Designing a minibinder against a DUF2147 protein

A tryptophan on a strand, close to a lysine and to loops rich in nonpolar side chains, marks this site on a DUF2147 domain-containing protein from Mucilaginibacter. The binder is a helical protein of 64 residues. All structures and binding effects here are computed estimates that only experiments could confirm.

Target sequence: MKRGLLIAGMLFFYCAVALAQNSEGDKITGRWISEKKNLVVEVYKYGREYKGRIVWFSDLDRPNYPEKMFTDYKNPDTTLRKRKLIGMDVLRDLVYNKNTGCWEDGLVYDCRSGKEWNSCLRLSKDGILYLTGYWHLKFIGKTATFQRANLNQALTSLSK

Starting binder, the first lead: DYRPWLRELLAVLEKGDAKQGGKNPDTREFIAMARRVLEEGRTEENEEDFKKLRGLYAAYKEFQ

Folding the sequences together gives this model.
């Protein structure tokens, strides 16, 4: 009879998996596609904080787009202007706050302006990631939305 | 002239304060700063407050 041993093994495995998933903060890790499906950001854990980096973007709908728009051209530090946008961190210093259920006190870098803003993230029950960029007061900010990227969504964005 | 944009910012702040039920001390502090500058004009004593208000207005316009 294998029920007792298999159940004990499965319970141990589930406990280990549950412990690895106990961090509510880790729910945002992974790849997220923008509402316009032209940007994919990977959110990842870095120590006790979360960062996000550009892993893909599309410029197919922008004829005559200058090549420097593929780099961090607007950065106020001229020595950083040639770094590629792919692989660049654009979210940093985000810390999960269990009292608010949000990732707070972060920064977001807008490569189109070369400006850095305060940031926070919220994950809705239906799996929409809300990124708010702001300065001091969240209600004076702007919110962008992302959905979790899957293979079909990423392939569909690339094929367009 | 800073007064038109500062009055616009104050209206935005007062609207946000109302939606927050008056519970956000940072919003209320910015309201107090804006009111003081509008009432007194720019002075040496409030110049740092004015710079913070100008920065906040610039962010507001950026995110419009």
């Amino acid at each position: 009879m294998k029920r007792g041993l298999l159940i004990a093994g499965m319970l141990f495995f589930y406990c280990a998996v549950a412990l690895a998933q106990n961090s509510e903060g880790d729910k945002i890790t992974g790849r997220w596609i923008s509402e316009k499906k032209n940007l994919v950001v990977e959110v990842y854990k870095y120590g006790r904080e979360y960062k996000g980096r550009i892993v893909w973007f599309s410029d197919l709908d922008r004829p005559n787009y200058p090549e420097k728009m593929f780099t961090d051209y607007k950065n106020p530090d001229t020595t950083l202007r040639k770094r590629k946008l792919i692989g660049m961190d654009v979210l940093r210093d985000l810390v999960y706050n269990k009292n608010t259920g949000c990732w707070e006190d972060g920064l977001v870098y807008d490569c189109r302006s070369g400006k850095e803003w305060n940031s926070c993230l919220r994950l809705s029950k239906d799996g929409i990631l809300y990124l708010t960029g702001y300065w001091h007061l969240k209600f004076i900010g702007k919110t962008a939305t992302f959905q979790r990227a899957n293979l079909n969504q990423a392939l569909t964005s690339l094929s367009k | 002239d800073y007064r038109p944009w500062l009055r616009e910012l104050l209206a935005v702040l007062e609207k946000g304060d109302a939606k927050q039920g008056g519970k956000n001390p940072d919003t209320r502090e910015f309201i107090a700063m804006a009111r003081r500058v509008l009432e007194e004009g720019r002075t040496e004593e409030n110049e740092e407050d004015f710079k913070k208000l100008r920065g906040l207005y610039a962010a507001y316009k950026e995110f419009q």

How do glycine 16 to aspartate and leucine 56 to tyrosine affect this binder? It probably falls far below the current lead. Binder Gly16, in the first helix, grazes target Phe139, and Leu56, in the third, rests on target Ile140. The variant has no reliable placement; added charge or bulk may suit these nonpolar partners poorly.

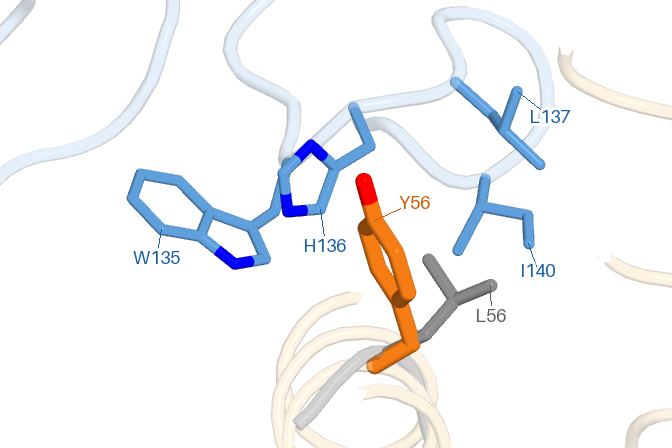
Leucine 56 to tyrosine, overlaid on the lead's pose near target Trp135 and Ile140, with the old side chain gray, the new one orange and target residues blue. Here and below, any dashes link polar atoms that lie close in one sampled model; the text counts only contacts that most of the models share.

Would threonine 27 to isoleucine with glutamate 62 to aspartate loosen the modelled grip? Yes, greatly. In the lead, second-helix Thr27 touches target Phe139, while third-helix Glu62 lies against target Trp117 and forms a salt bridge with Lys115, despite the like charge of nearby Asp110. Aspartate may be too short to do the same, but the variant's position is too uncertain to tell.

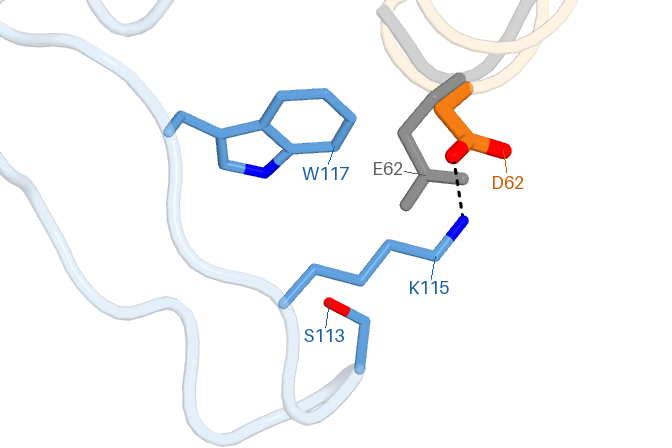
Glutamate 62 to aspartate, beside target Lys115 and Trp117.

Is it correct that phenylalanine 30 to tyrosine with alanine 59 to glycine outperforms the current lead? No, it is predicted to underperform, without a dependable pose. Second-helix Phe30 meets target His136 and Leu137, and third-helix Ala59 sits against target Trp117 and Trp135. Glycine removes that methyl group and tends to destabilize helices, though the tyrosine's hydroxyl could also matter.

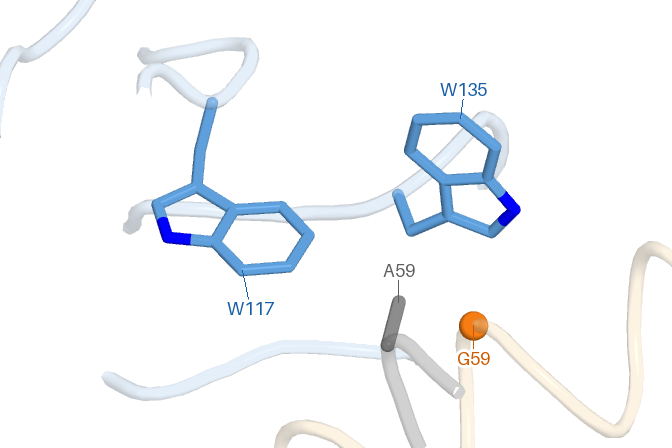
Alanine 59 to glycine, beside target Trp117 and Trp135.

Does the binder lose or gain predicted affinity with valine 12 to proline and leucine 13 to valine? It loses a great deal. Val12 contacts target Ile140, and Leu13 brushes target Leu137, Phe139 and Ile140. No convincing complex emerges, perhaps because proline breaks backbone hydrogen bonding in the first helix.

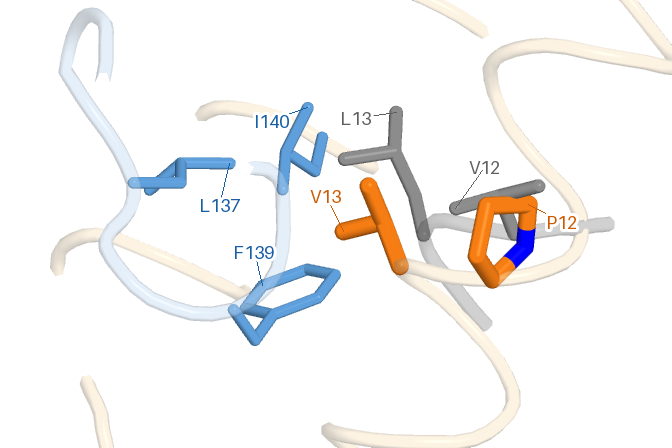
Valine 12 to proline and leucine 13 to valine, overlaid on the lead's pose near target Leu137, Phe139 and Ile140.

True or false: alanine 59 to tyrosine with glutamate 62 to aspartate strengthens binding? False; predicted binding is much weaker and the placement unclear. A large ring may not fit where Ala59 meets the target's two tryptophans, and the acid that reaches target Lys115 is shortened too.

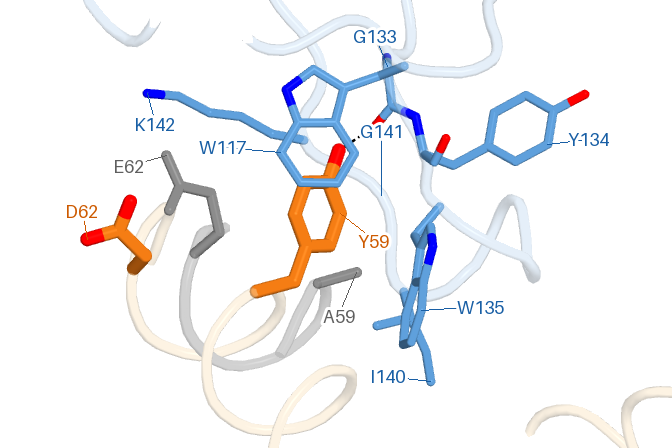
Alanine 59 to tyrosine and glutamate 62 to aspartate, near target Trp117 and Trp135.

How do alanine 59 to glutamine and phenylalanine 63 to histidine compare with the current lead? The variant probably does far worse. Third-helix Phe63 nestles among target Trp117, Gly133, Tyr134, Gly141 and Lys142, where the glycines presumably leave room for a flat ring. Both replacements bring polar atoms against target Trp117, which may be why no trustworthy pose results.

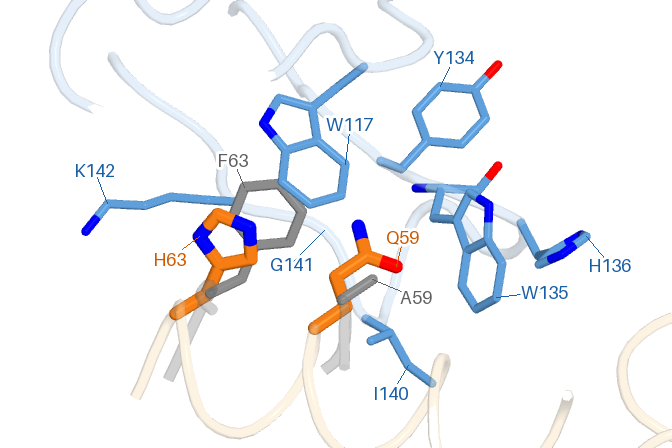
Alanine 59 to glutamine and phenylalanine 63 to histidine, near target Trp117, Tyr134 and Trp135.

Would the binder lose grip with glycine 16 to isoleucine and phenylalanine 30 to glutamate? Yes, its predicted hold slackens sharply, leaving its position unresolved. An acid probably covers target His136 and Leu137 less well than a ring, and isoleucine may crowd target Phe139.

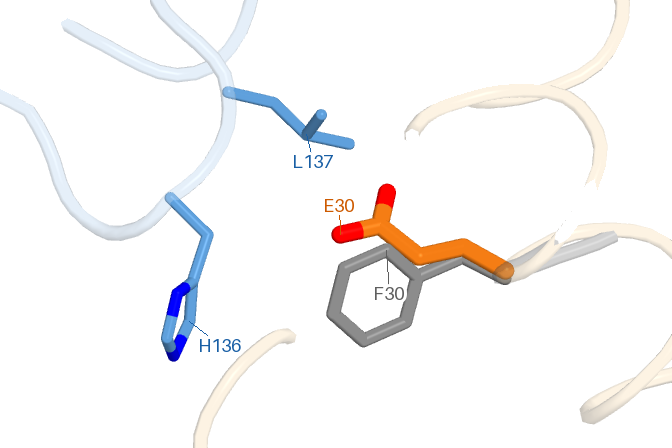
Phenylalanine 30 to glutamate, overlaid on the lead's pose near target His136 and Leu137.

Is it fair to say that threonine 27 to methionine with glutamate 62 to tryptophan beats the current lead? No, it is computed to do worse. Met27 keeps target Phe139 and adds Leu137. Trp62 touches target Ser113, Lys115 and Trp117 but cannot form the salt bridge. Elsewhere, binder Gln20 leaves target Phe139 and binder Tyr60 leaves target Ile140, suggesting that the larger side chains gain local contact by shifting the binder.

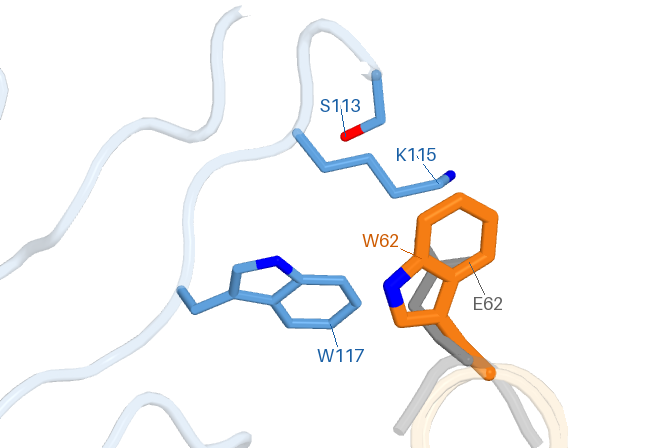
Glutamate 62 to tryptophan, beside target Ser113, Lys115 and Trp117.

Is affinity lost or gained with leucine 13 to tyrosine and glutamate 62 to threonine? Predicted affinity drops steeply, and the binder finds no clear seat. Tyrosine may be too bulky where Leu13 skims the target's loop, while short, polar threonine may cover target Trp117 poorly.

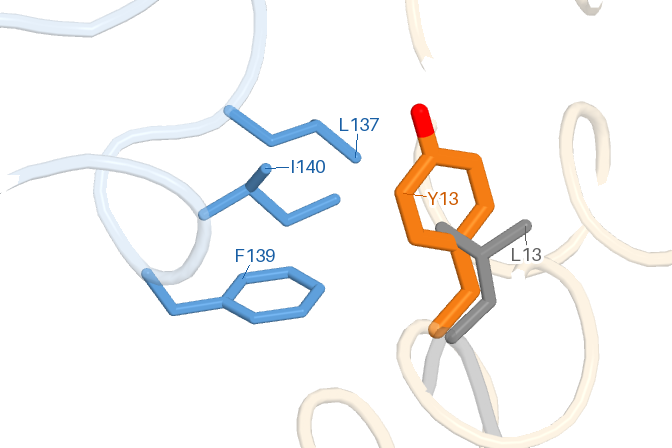
Leucine 13 to tyrosine, overlaid on the lead's pose near target Leu137, Phe139 and Ile140.

True or false: phenylalanine 30 to leucine with glutamate 62 to aspartate improves binding? False; modelled binding is far weaker, with an uncertain pose. Leucine offers target His136 and Leu137 less surface than the ring does. Aspartate at 62 has now accompanied three large losses, but never alone, so its share is unknown.

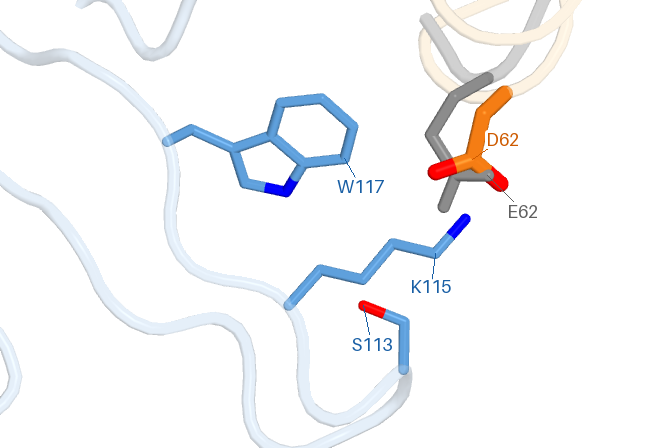
Glutamate 62 to aspartate, with target Ser113, Lys115 and Trp117.

What do glycine 16 to tyrosine and phenylalanine 30 to asparagine do to the binder? It probably trails the current lead badly. No credible arrangement appears. The ring added near target Phe139 may lack room, and small, polar asparagine may leave target Leu137 exposed.

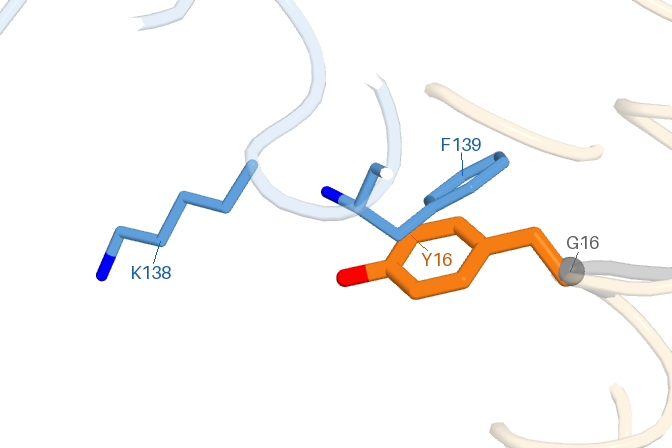
Glycine 16 to tyrosine, overlaid on the lead's pose near target Lys138 and Phe139.

Would glycine 16 to serine with leucine 56 to isoleucine cost the binder grip? Yes, the expected loss is large, with no settled pose. The lead's contacts with target Phe139 and Ile140 do not explain why such modest replacements cost so much.

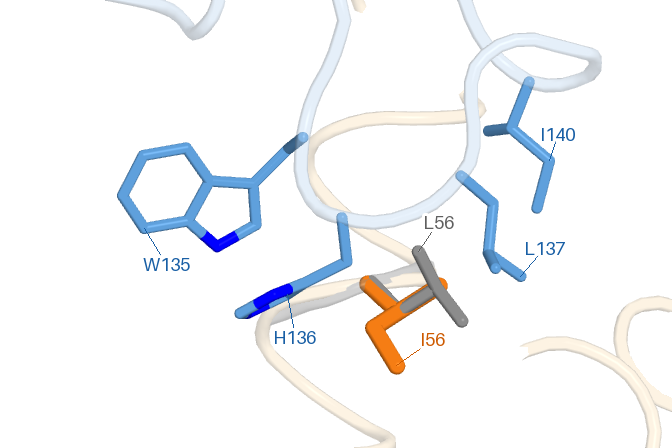
Leucine 56 to isoleucine, overlaid on the lead's pose near target Trp135 and Ile140.

Is it correct that aspartate 26 to glutamate with glutamate 62 to isoleucine outperforms the current lead? Yes, it is predicted to, and both replacements carry forward. Second-helix Asp26 only grazes target Leu137, whereas the longer Glu26 lies against it and His136, hydrogen bonding to the histidine. Ile62 keeps target Trp117, giving up the salt bridge but also the repulsion from target Asp110. Binder Leu56 gains target Trp135. Either replacement could account for the improvement.

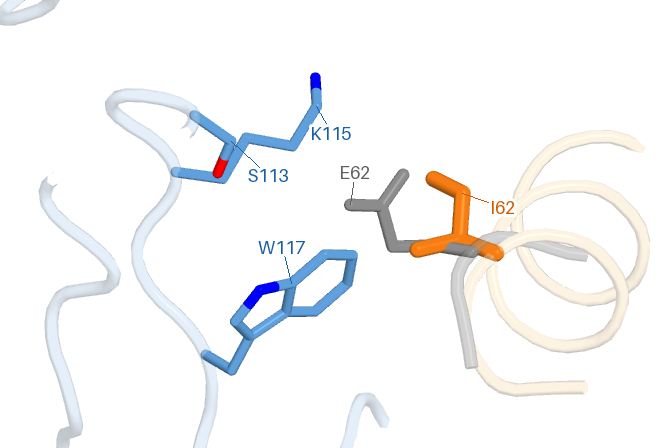
Glutamate 62 to isoleucine, beside target Lys115 and Trp117.

Does this new lead lose or gain affinity with isoleucine 62 to lysine and phenylalanine 63 to glutamine? It is predicted to lose heavily, and its placement becomes doubtful. Lysine puts a positive charge near target Lys115, and glutamine removes the ring lying between target Trp117 and Gly141; both plausibly hurt.

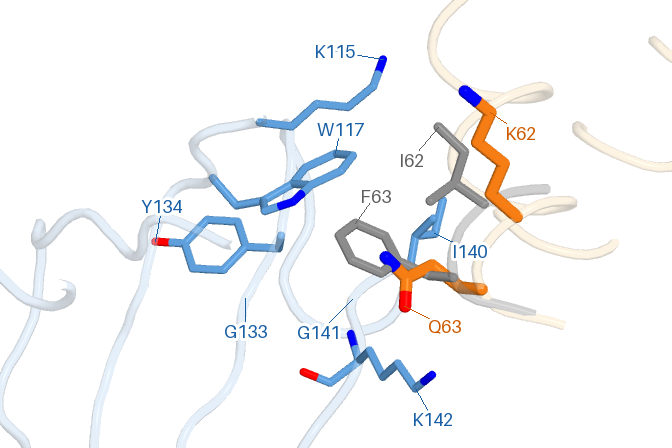
Isoleucine 62 to lysine and phenylalanine 63 to glutamine, near target Lys115, Trp117 and Gly141.

True or false: leucine 13 to alanine with phenylalanine 30 to methionine strengthens binding? False; computed binding falls far below the current lead's, with no firm pose. Both stay nonpolar, but alanine has less reach and methionine lacks a rigid face for target His136 and Leu137, suggesting that shape matters too.

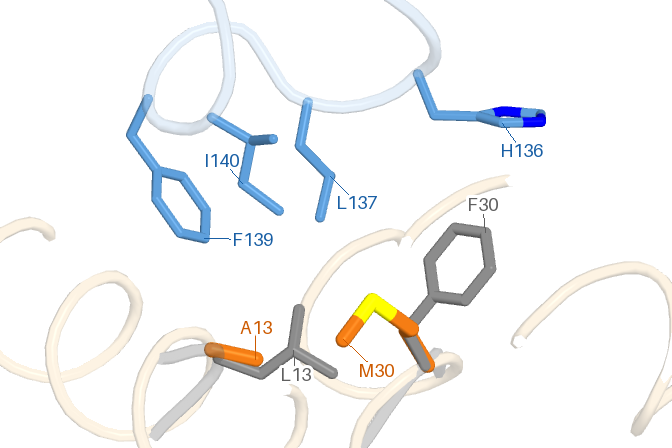
Leucine 13 to alanine and phenylalanine 30 to methionine, overlaid on the lead's pose near target His136, Leu137 and Phe139.

How do phenylalanine 30 to tryptophan and isoleucine 62 to glutamate compare with the current lead? The variant probably outperforms it, and both are kept. Trp30 presents a broader ring to target His136 and Leu137, while Glu62 stays on target Trp117 and restores the salt bridge with Lys115. Binder Leu13 now rests on target Phe139, and binder Phe63 adds target Ile140, although Glu26 loses its hydrogen bond and contact with target His136. The two replacements' contributions cannot be separated.

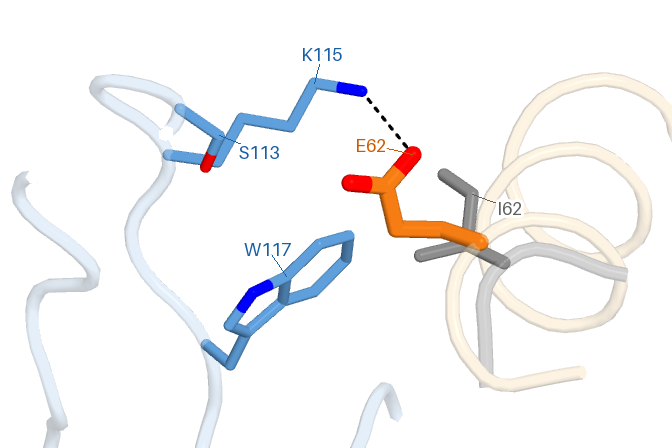
Isoleucine 62 to glutamate, beside target Lys115 and Trp117.

This last design is the best overall, predicted to bind far better than the start through a confidently modelled interface. Its net changes are aspartate 26 to glutamate and phenylalanine 30 to tryptophan.

Final binder: DYRPWLRELLAVLEKGDAKQGGKNPETREWIAMARRVLEEGRTEENEEDFKKLRGLYAAYKEFQ

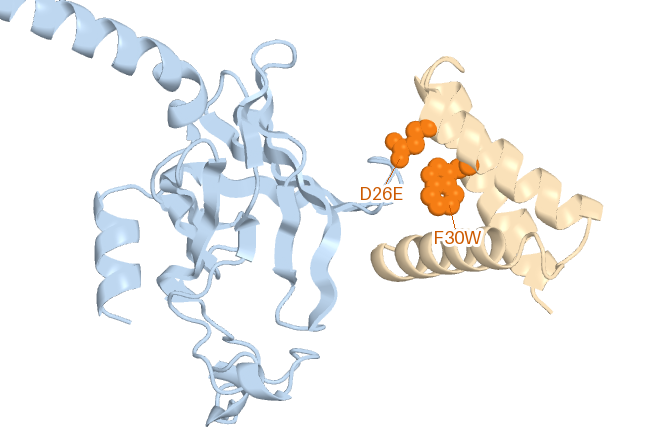
The final complex, with the target pale blue, the binder pale orange and side chains that differ from the start as orange spheres.

For this target, the predictions favor close, largely nonpolar contact with Trp117 and the stretch from Gly133 to Lys142. On the binder's third helix, that means phenylalanine at 63, small alanine at 59 against the two tryptophans, and Leu56 and Tyr60 over target Ile140. Position 62 covers target Trp117 with either glutamate, which also pairs with Lys115, or isoleucine. The second helix does best with tryptophan at 30 against target His136 and Leu137, and glutamate at 26 beside that leucine. Binder Leu13, Gln20 and Thr27 surround target Phe139.

The predictions discourage polar side chains at binder position 63, nonaromatic ones at 30, enlarging Gly16 or Ala59, proline in the first helix, and aspartate or lysine at 62. Because every replacement comes paired with another, these preferences remain inferences.